# Designing a minibinder for an SH3b domain

The target is an SH3b domain-containing protein from Pseudomonadota.

Target sequence: MGFVRNFASKSALGCAIWAAACGAGLAANAPGTASGLPVPRYVSLKSDHVNVRAGPTKDQDVTWIYTRSGLPVEITAEFENWRRVRDSEGAEGWVYHSLLSGRRTAVVTMKKKDDLAPIYDRADATSGVAAKLQAGVVATVKRCNEGWCRIAGNGFDGWIEQQRLWGVYADEKVN

Starting binder sequence: MSEDLEMEVEVKSKKEAKKKAKEILKKYGGEIVDSEFPEDSYIIVYPKGQDDPVVFTRNPKGSEDEKEQ

Folding the sequences together gives this model.
Amino acid sequence: MGFVRNFASKSALGCAIWAAACGAGLAANAPGTASGLPVPRYVSLKSDHVNVRAGPTKDQDVTWIYTRSGLPVEITAEFENWRRVRDSEGAEGWVYHSLLSGRRTAVVTMKKKDDLAPIYDRADATSGVAAKLQAGVVATVKRCNEGWCRIAGNGFDGWIEQQRLWGVYADEKVN
Amino acid sequence: MSEDLEMEVEVKSKKEAKKKAKEILKKYGGEIVDSEFPEDSYIIVYPKGQDDPVVFTRNPKGSEDEKEQ
């Protein structure tokens, strides 16, 4: 039902095919207009009180406050000293750059209702299970390679499938 | 007290950061929060009467410029 209508709107498909053929690496991460660093990119919060504003100035209303130190967010736009961020729940707003760190963290995601995410002794699902983590746990990302990340937090250290994390791009190498 | 307190202040040490933060707290009140990543920034001060904090940092450009590891 929906698939047939999507094909009928094919005028957008020509652009997508063109982008896949020509722009495979070029459109992914443009340099930020303020920082010169890739946009988008993952960063993390420095404190447990980070104001999020409706726009990129001090005069814009604070719309909510992040209260978790180390929470990963994705920078999606830059303006002067302000960064537009998106969180794992899809909320977006503007944060002052000095409250963001390039240190990498990630949130464990839910694969299915009420599951736990296993972490392993090696980047190999047949190795020993080091711990099982609830969705919503925030962890430091120590390294990622070939679809696996080594993560650590309070009371755990181990390897997790990268697809169980929000805070790392698909196929991203993190050293 | 809606003065233009800078939202980021470069300092040479954590001791200098604490000294300047104490002066802000004495004048305006508020609280201090240690940075989640002390290698990037020492402390963050939230003065009363102001929405935005003052971040005391060793390296004003280094925090978000940190390369992926």

Every structure and effect described here comes from computational prediction rather than measurement.

## Binder loops facing the target's basic residues

The first mutant, Glu64Asp, is predicted to leave the stability of the complex about the same. Binder Glu64, in the C-terminal loop, forms salt bridges with target Arg41 and Arg83 while lying near the like-charged Glu78. The shorter aspartate keeps this arrangement and also touches target Leu100, so either acid seems to serve. The starting sequence remains the best design so far.

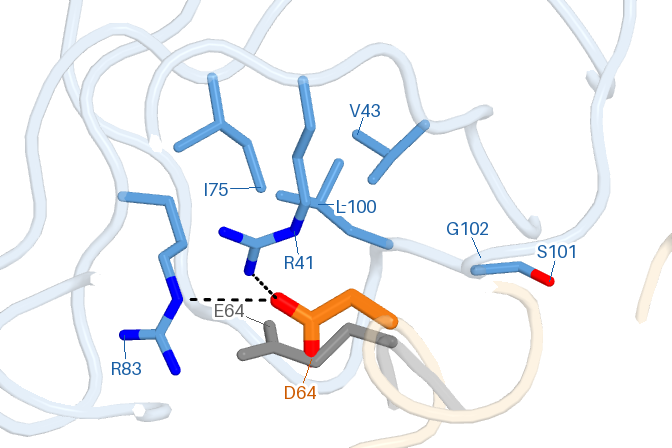
Glu64Asp near target Arg41, Arg83 and Leu100, with the old side chain in gray, the new one in orange and target residues in blue. Here and below, any dashes link polar atoms that lie close in one sampled model; the description keeps to bonds found in a majority of the models.

For Ser41Thr, the predicted effect is neutral. This loop serine hydrogen-bonds to target Lys46 and rests against it. Threonine retains the hydroxyl and does the same, with no apparent benefit from its extra methyl group. Ser41 stays.

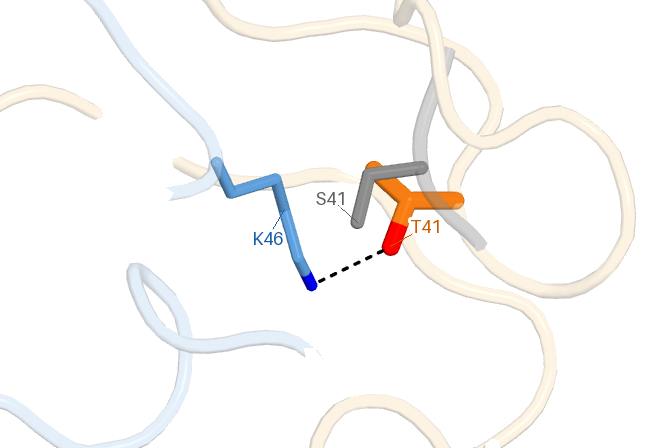
Ser41Thr beside target Lys46.

Ser35Tyr is computed to make little difference. The small loop serine only grazes target Lys46, whereas tyrosine lies against it, as binder Tyr42 now does. However, binder Glu36 and Phe37 lose their packing with that lysine. One set of contacts may simply replace another, and the substitution is not kept.

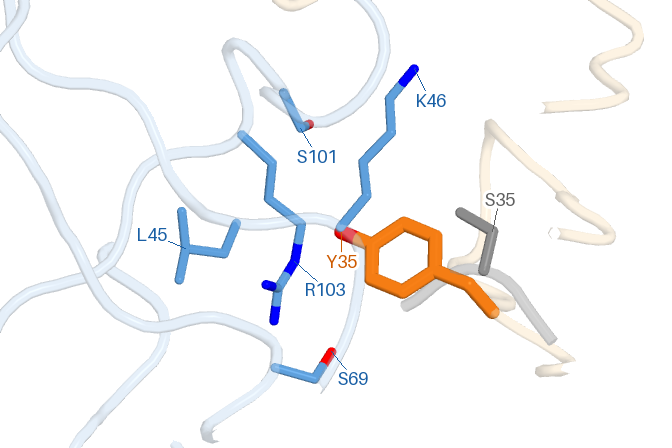
Ser35Tyr with target Lys46, Ser69 and Arg103.

The next mutant combines Lys26Glu, Phe37Asp and Tyr42Trp, and is predicted to stabilize the complex greatly. Binder position 26, in the first helix, has no lasting target contact before or after. In the loop, Phe37 lay against target Ser44, Lys46, Ser101 and Arg103; aspartate instead forms a salt bridge with Arg103. Tyr42 had no steady partner, but the larger tryptophan reaches target Lys46, whose long hydrocarbon stem suits an aromatic face.

The binder also shifts, so that its Glu8 gains a hydrogen bond to target His97 and its Ser41 loses the one to Lys46. This mutant alone cannot assign credit among the substitutions. All three are carried forward in what is now the best design so far.

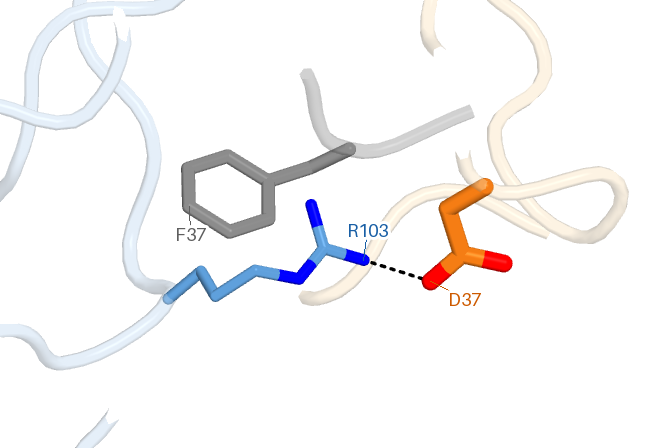
Phe37Asp near target Arg103, with the old binder superimposed on the new pose.

## The binder's third strand and surrounding loops

Tyr46Phe is computed to be strongly unfavorable. Binder Tyr46, on the third strand, hydrogen-bonds to target Ser47 and the backbone of His49, and its ring rests on His49. Phenylalanine still fits against these residues but lacks the hydroxyl, which probably explains much of the loss. The salt bridges from binder Asp37 and Asp40 to target Arg103 also disappear. Tyrosine is retained.

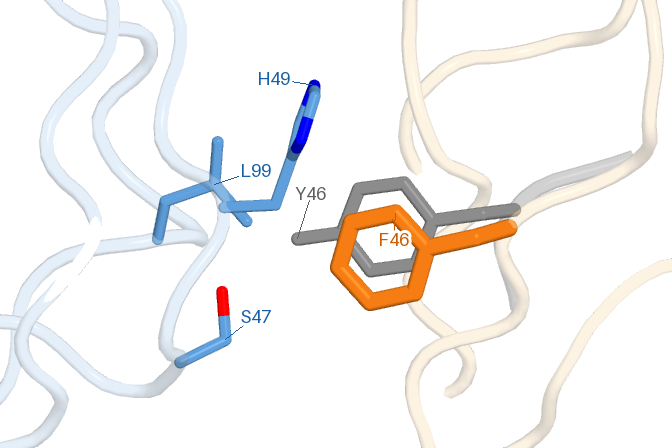
Tyr46Phe with target Ser47, His49 and Leu99.

With Asp51Thr, the predicted effect is positive. This loop residue hydrogen-bonds to target Asn51 through its backbone, whichever side chain it carries. The gains lie elsewhere: binder Asp52 bonds to Asn51, Val55 meets target Leu99, and Glu68 bonds to target Ser101. A neutral, branched residue may help position the neighboring Asp52. The mutant becomes the best design so far.

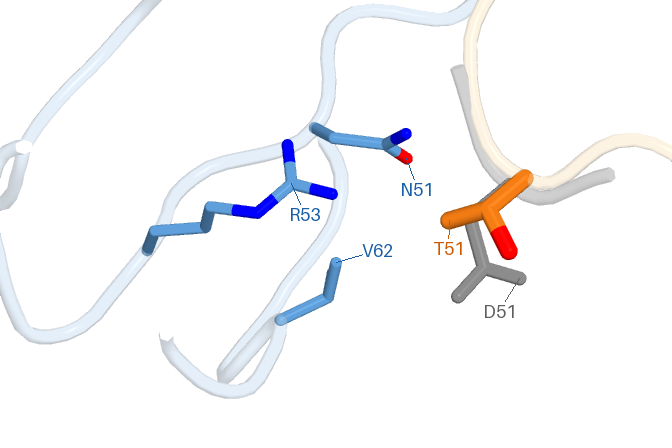
Asp51Thr near target Asn51, Arg53 and Val62.

Ser41Asn has essentially no predicted effect. In the current pose, neither serine nor asparagine at this loop position keeps contact with the target, so exchanging small polar side chains plausibly matters little. The substitution is not adopted.

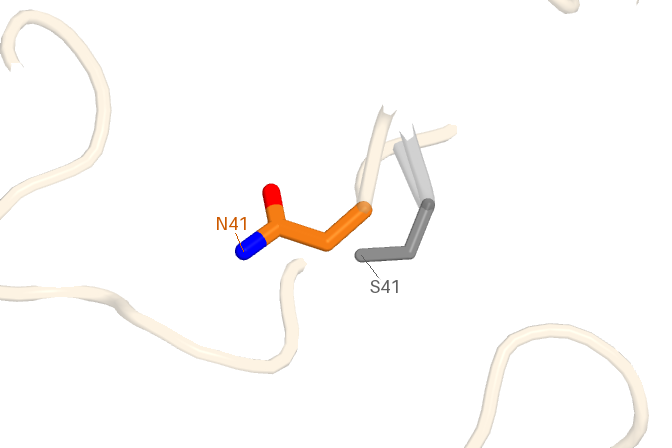
Ser41Asn, with no target residue close enough to draw.

Glu64Asp, now made in the best design so far, is again computed to be neutral. Here binder Glu64 pairs with target Arg41 and Arg83, touches Leu100 and Ser101, and makes a backbone hydrogen bond with Gly102. Aspartate gives these up and only brushes the surface. The contacts look dispensable, a reminder that a modelled salt bridge need not contribute much. Glu64 stays.

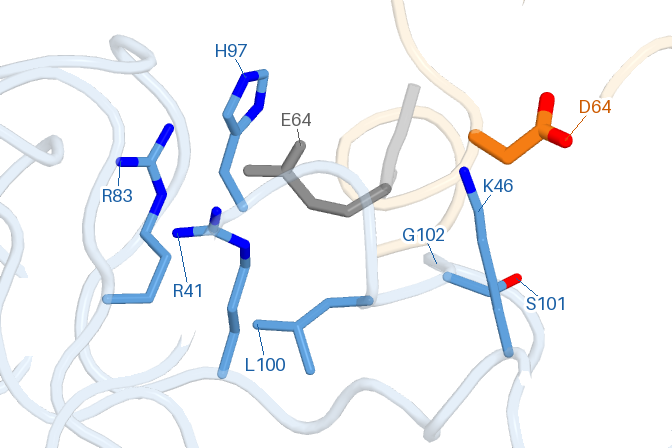
Glu64Asp near target Arg41, Arg83, Leu100 and Gly102.

Asp37Tyr is predicted to destabilize the complex severely. Tyrosine gives up the salt bridge to target Arg103, lies against Lys46, Ser101 and Arg103, and hydrogen-bonds to the backbone of Leu45 and Gly70. Despite these new contacts, the pose shifts, separating binder Trp42 from target Lys46 and binder Ile44 from target Leu99. Since the starting design also has a ring here, a small acid may suit this loop better than a bulky aromatic that displaces the binder. Asp37 is kept.

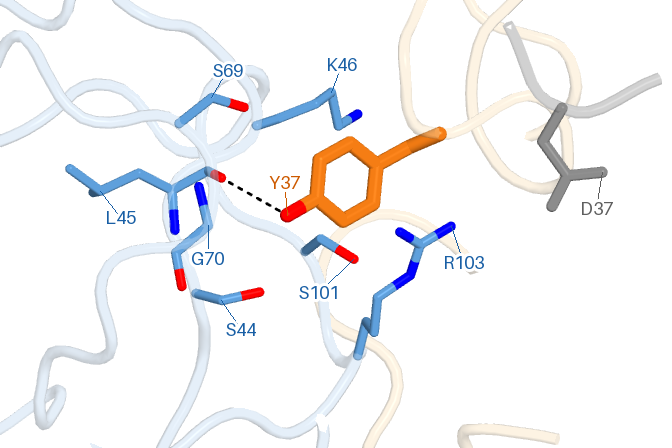
Asp37Tyr near target Leu45, Lys46, Gly70 and Arg103, with the old binder superimposed on the new pose.

The predicted effect of Tyr46Gln is strongly negative. Glutamine can form hydrogen bonds, yet it makes none of those that tyrosine makes with target Ser47 and His49, and hardly reaches His49 at all. Together with the phenylalanine mutant, this suggests that the site needs a polar tip held in place by a long, rigid ring. Tyr46 remains.

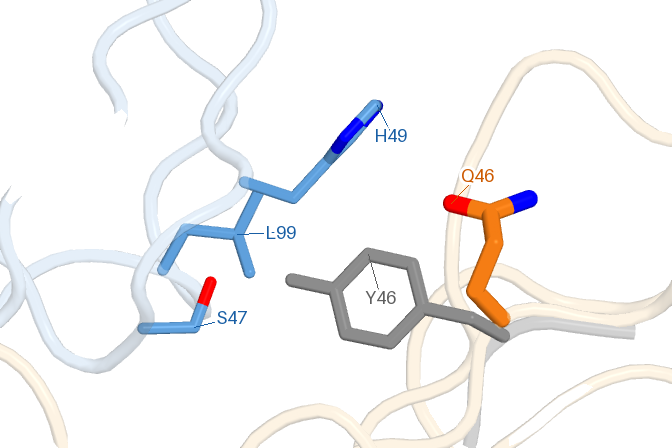
Tyr46Gln with target Ser47, His49 and Leu99.

Trp42Tyr, which restores the starting residue, is computed to be unfavorable. Tryptophan lies against target Lys46, while the smaller tyrosine finds no steady partner. This isolates one part of the earlier triple substitution and suggests that the broad indole ring is useful in its own right. The binder keeps Trp42.

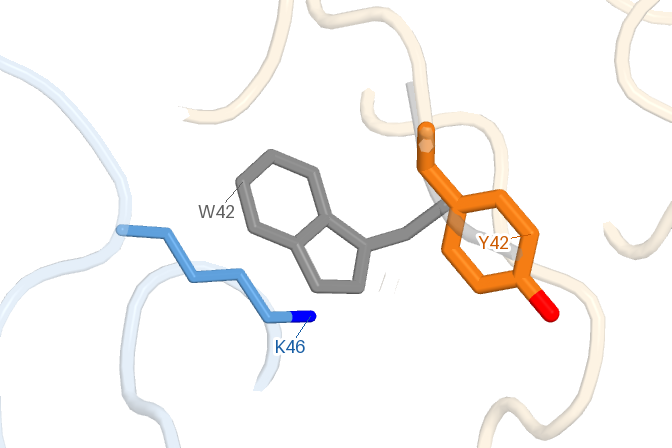
Trp42Tyr beside target Lys46.

Asp34Glu is predicted to stabilize the complex. Neither acid at this loop position holds a contact with the target. Far along the binder, Glu68 trades its hydrogen bond to target Ser101 for a salt bridge with Arg104, near the like-charged Glu172. The contacts do not clearly explain the gain, but this mutant is now the best design so far.

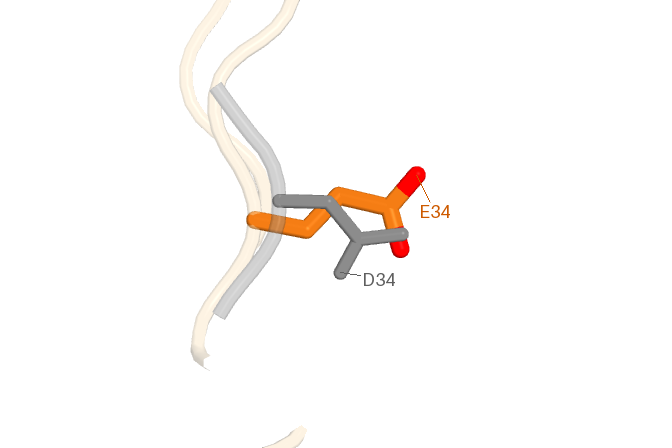
Asp34Glu, with no target residue close enough to draw.

## The binder's N-terminal region and C-terminal tail

Glu8Arg is computed to be highly unfavorable. Binder Glu8, on the first strand, rests against target Tyr96 and hydrogen-bonds to His97. With arginine, the binder has no reliably predicted placement, so no new contacts can be described. A longer, positive side chain may be unable to replace the carboxylate beside the histidine. Glu8 is retained.

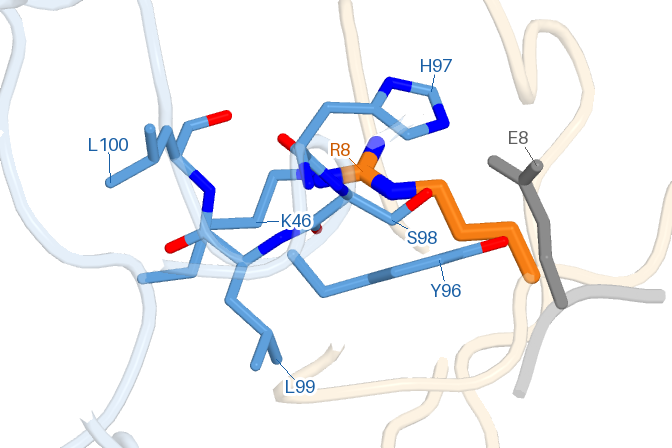
Glu8Arg near target Tyr96, His97 and Ser98, with the mutant superimposed on the earlier design's pose.

For Glu68Ile, predicted stability is about unchanged. Isoleucine leaves this tail position without a steady contact, removing both the attraction to target Arg104 and a possible repulsion from Glu172, which may cancel. Meanwhile, binder Glu64 takes over from Glu66 in pairing with target Arg41 and Arg83, suggesting an adaptable tail. The substitution is not carried forward.

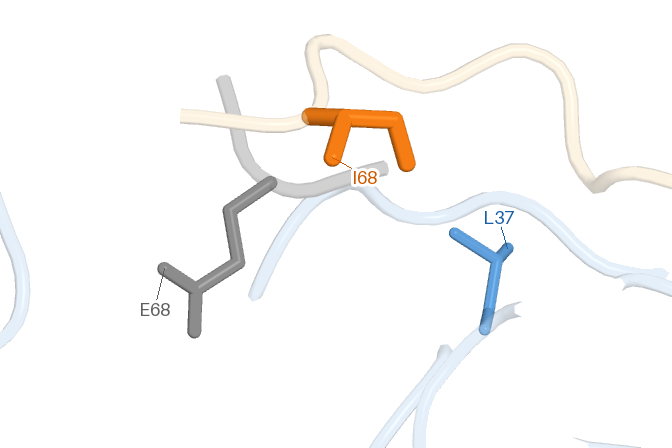
Glu68Ile near target Leu37, with the old binder superimposed on the new pose.

A mutant carrying Met7Gln, Val33Lys and Glu36Thr has a large negative predicted effect. Binder Met7, in a loop, nestles against target Lys58, Trp82 and Tyr96, a surface suited to a flexible nonpolar chain; polar glutamine keeps only Tyr96. On the second strand, Val33 scarcely reached the target, while lysine forms a salt bridge with target Asp48. Glu36 had no steady contact, while threonine hydrogen-bonds to the backbone of target Leu45 and Lys46.

The pose shifts, however. Binder Asp37 and Asp40 lose their salt bridges to target Arg103, and Trp42 leaves target Lys46. The new contacts apparently fail to compensate, though no single substitution can be blamed. None is kept.

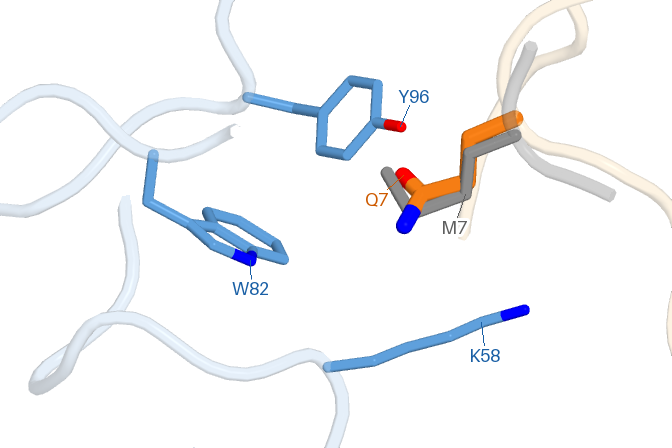
Met7Gln with target Lys58, Trp82 and Tyr96.

## Contacts around the target's Lys46 and Ser47

Ile44Val is predicted to destabilize the complex markedly. From the third strand, binder Ile44 spans target Lys46 and Leu99. Valine, one carbon shorter, reaches only Leu99, and the tail also loses salt bridges to target Arg41 and Arg104. The full length of isoleucine seems necessary to fill this space, so it stays.

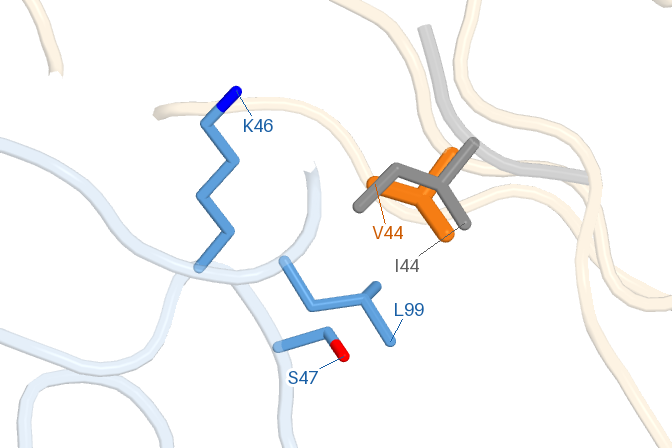
Ile44Val with target Lys46, Ser47 and Leu99.

Tyr46Phe, repeated in the best design so far, is computed to be unfavorable, though less so than before. The ring still sits against target Ser47 and His49, but the hydrogen bonds vanish, and binder Ile44 loses touch with target Leu99. A loss in both backgrounds strengthens the case for the hydroxyl, and tyrosine is kept.

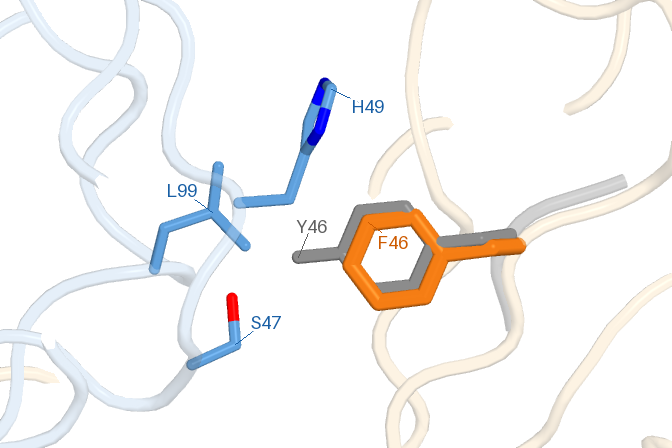
Tyr46Phe with target Ser47, His49 and Leu99.

The predicted effect of Asp65Leu is neutral. In the tail, binder Asp65 forms a salt bridge with target Lys46 and a backbone hydrogen bond with Gly102. Leucine instead meets target Leu37. The pose shifts, and binder Glu64 again replaces Glu66 at target Arg41 and Arg83. The tail appears to have several comparable arrangements, and Asp65 remains.

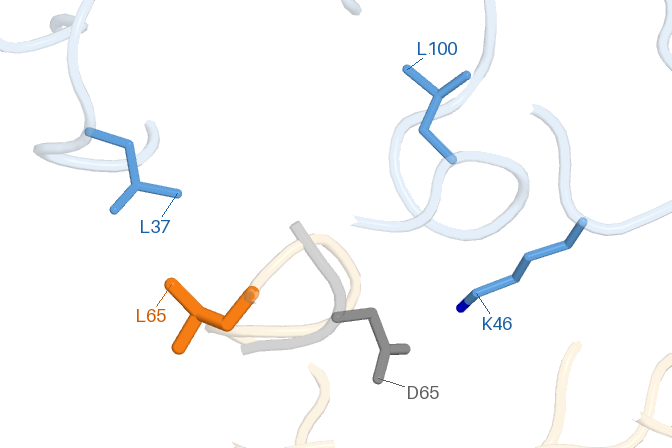
Asp65Leu near target Leu37, Lys46 and Leu100.

## The whole interface

The best design overall carries Lys26Glu, Asp34Glu, Phe37Asp, Tyr42Trp and Asp51Thr. It is computed to be far more favorable than the starting design, and its interface is predicted with confidence.

Final binder sequence: MSEDLEMEVEVKSKKEAKKKAKEILEKYGGEIVESEDPEDSWIIVYPKGQTDPVVFTRNPKGSEDEKEQ

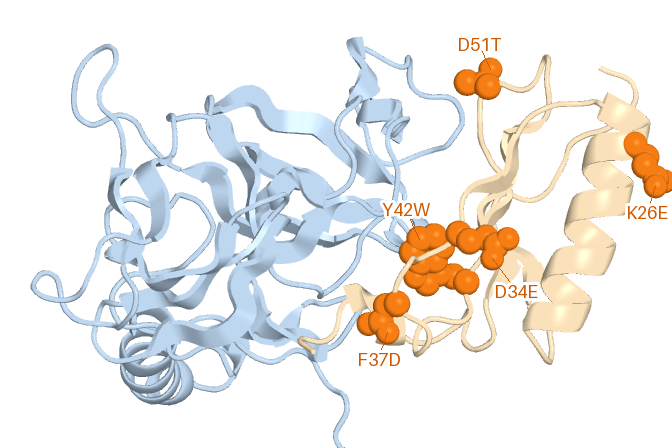
The final complex, with the target in pale blue, the binder in pale orange and side chains that differ from the start as orange spheres.

The predictions favor a binder that fits closely around the target's Lys46, Ser47, His49 and Leu99. This calls for tryptophan at binder position 42, isoleucine at 44, and tyrosine, with both ring and hydroxyl, at 46. They also favor a small acid at 37 facing target Arg103, glutamate at 8 beside target His97, and threonine over aspartate at 51, next to the Asp52 that engages target Asn51 and Arg53. Met7 covers target Trp82 and Tyr96, although it is never varied alone. Glutamate at 34 is preferred for unclear reasons.

Position 41 and tail positions 64, 65 and 68 tolerate the substitutions tried, even when salt bridges are lost. The predictions argue against arginine at 8, a bulky ring at 37, smaller side chains at 42, 44 or 46, and new contacts that pull the binder away from this central fit.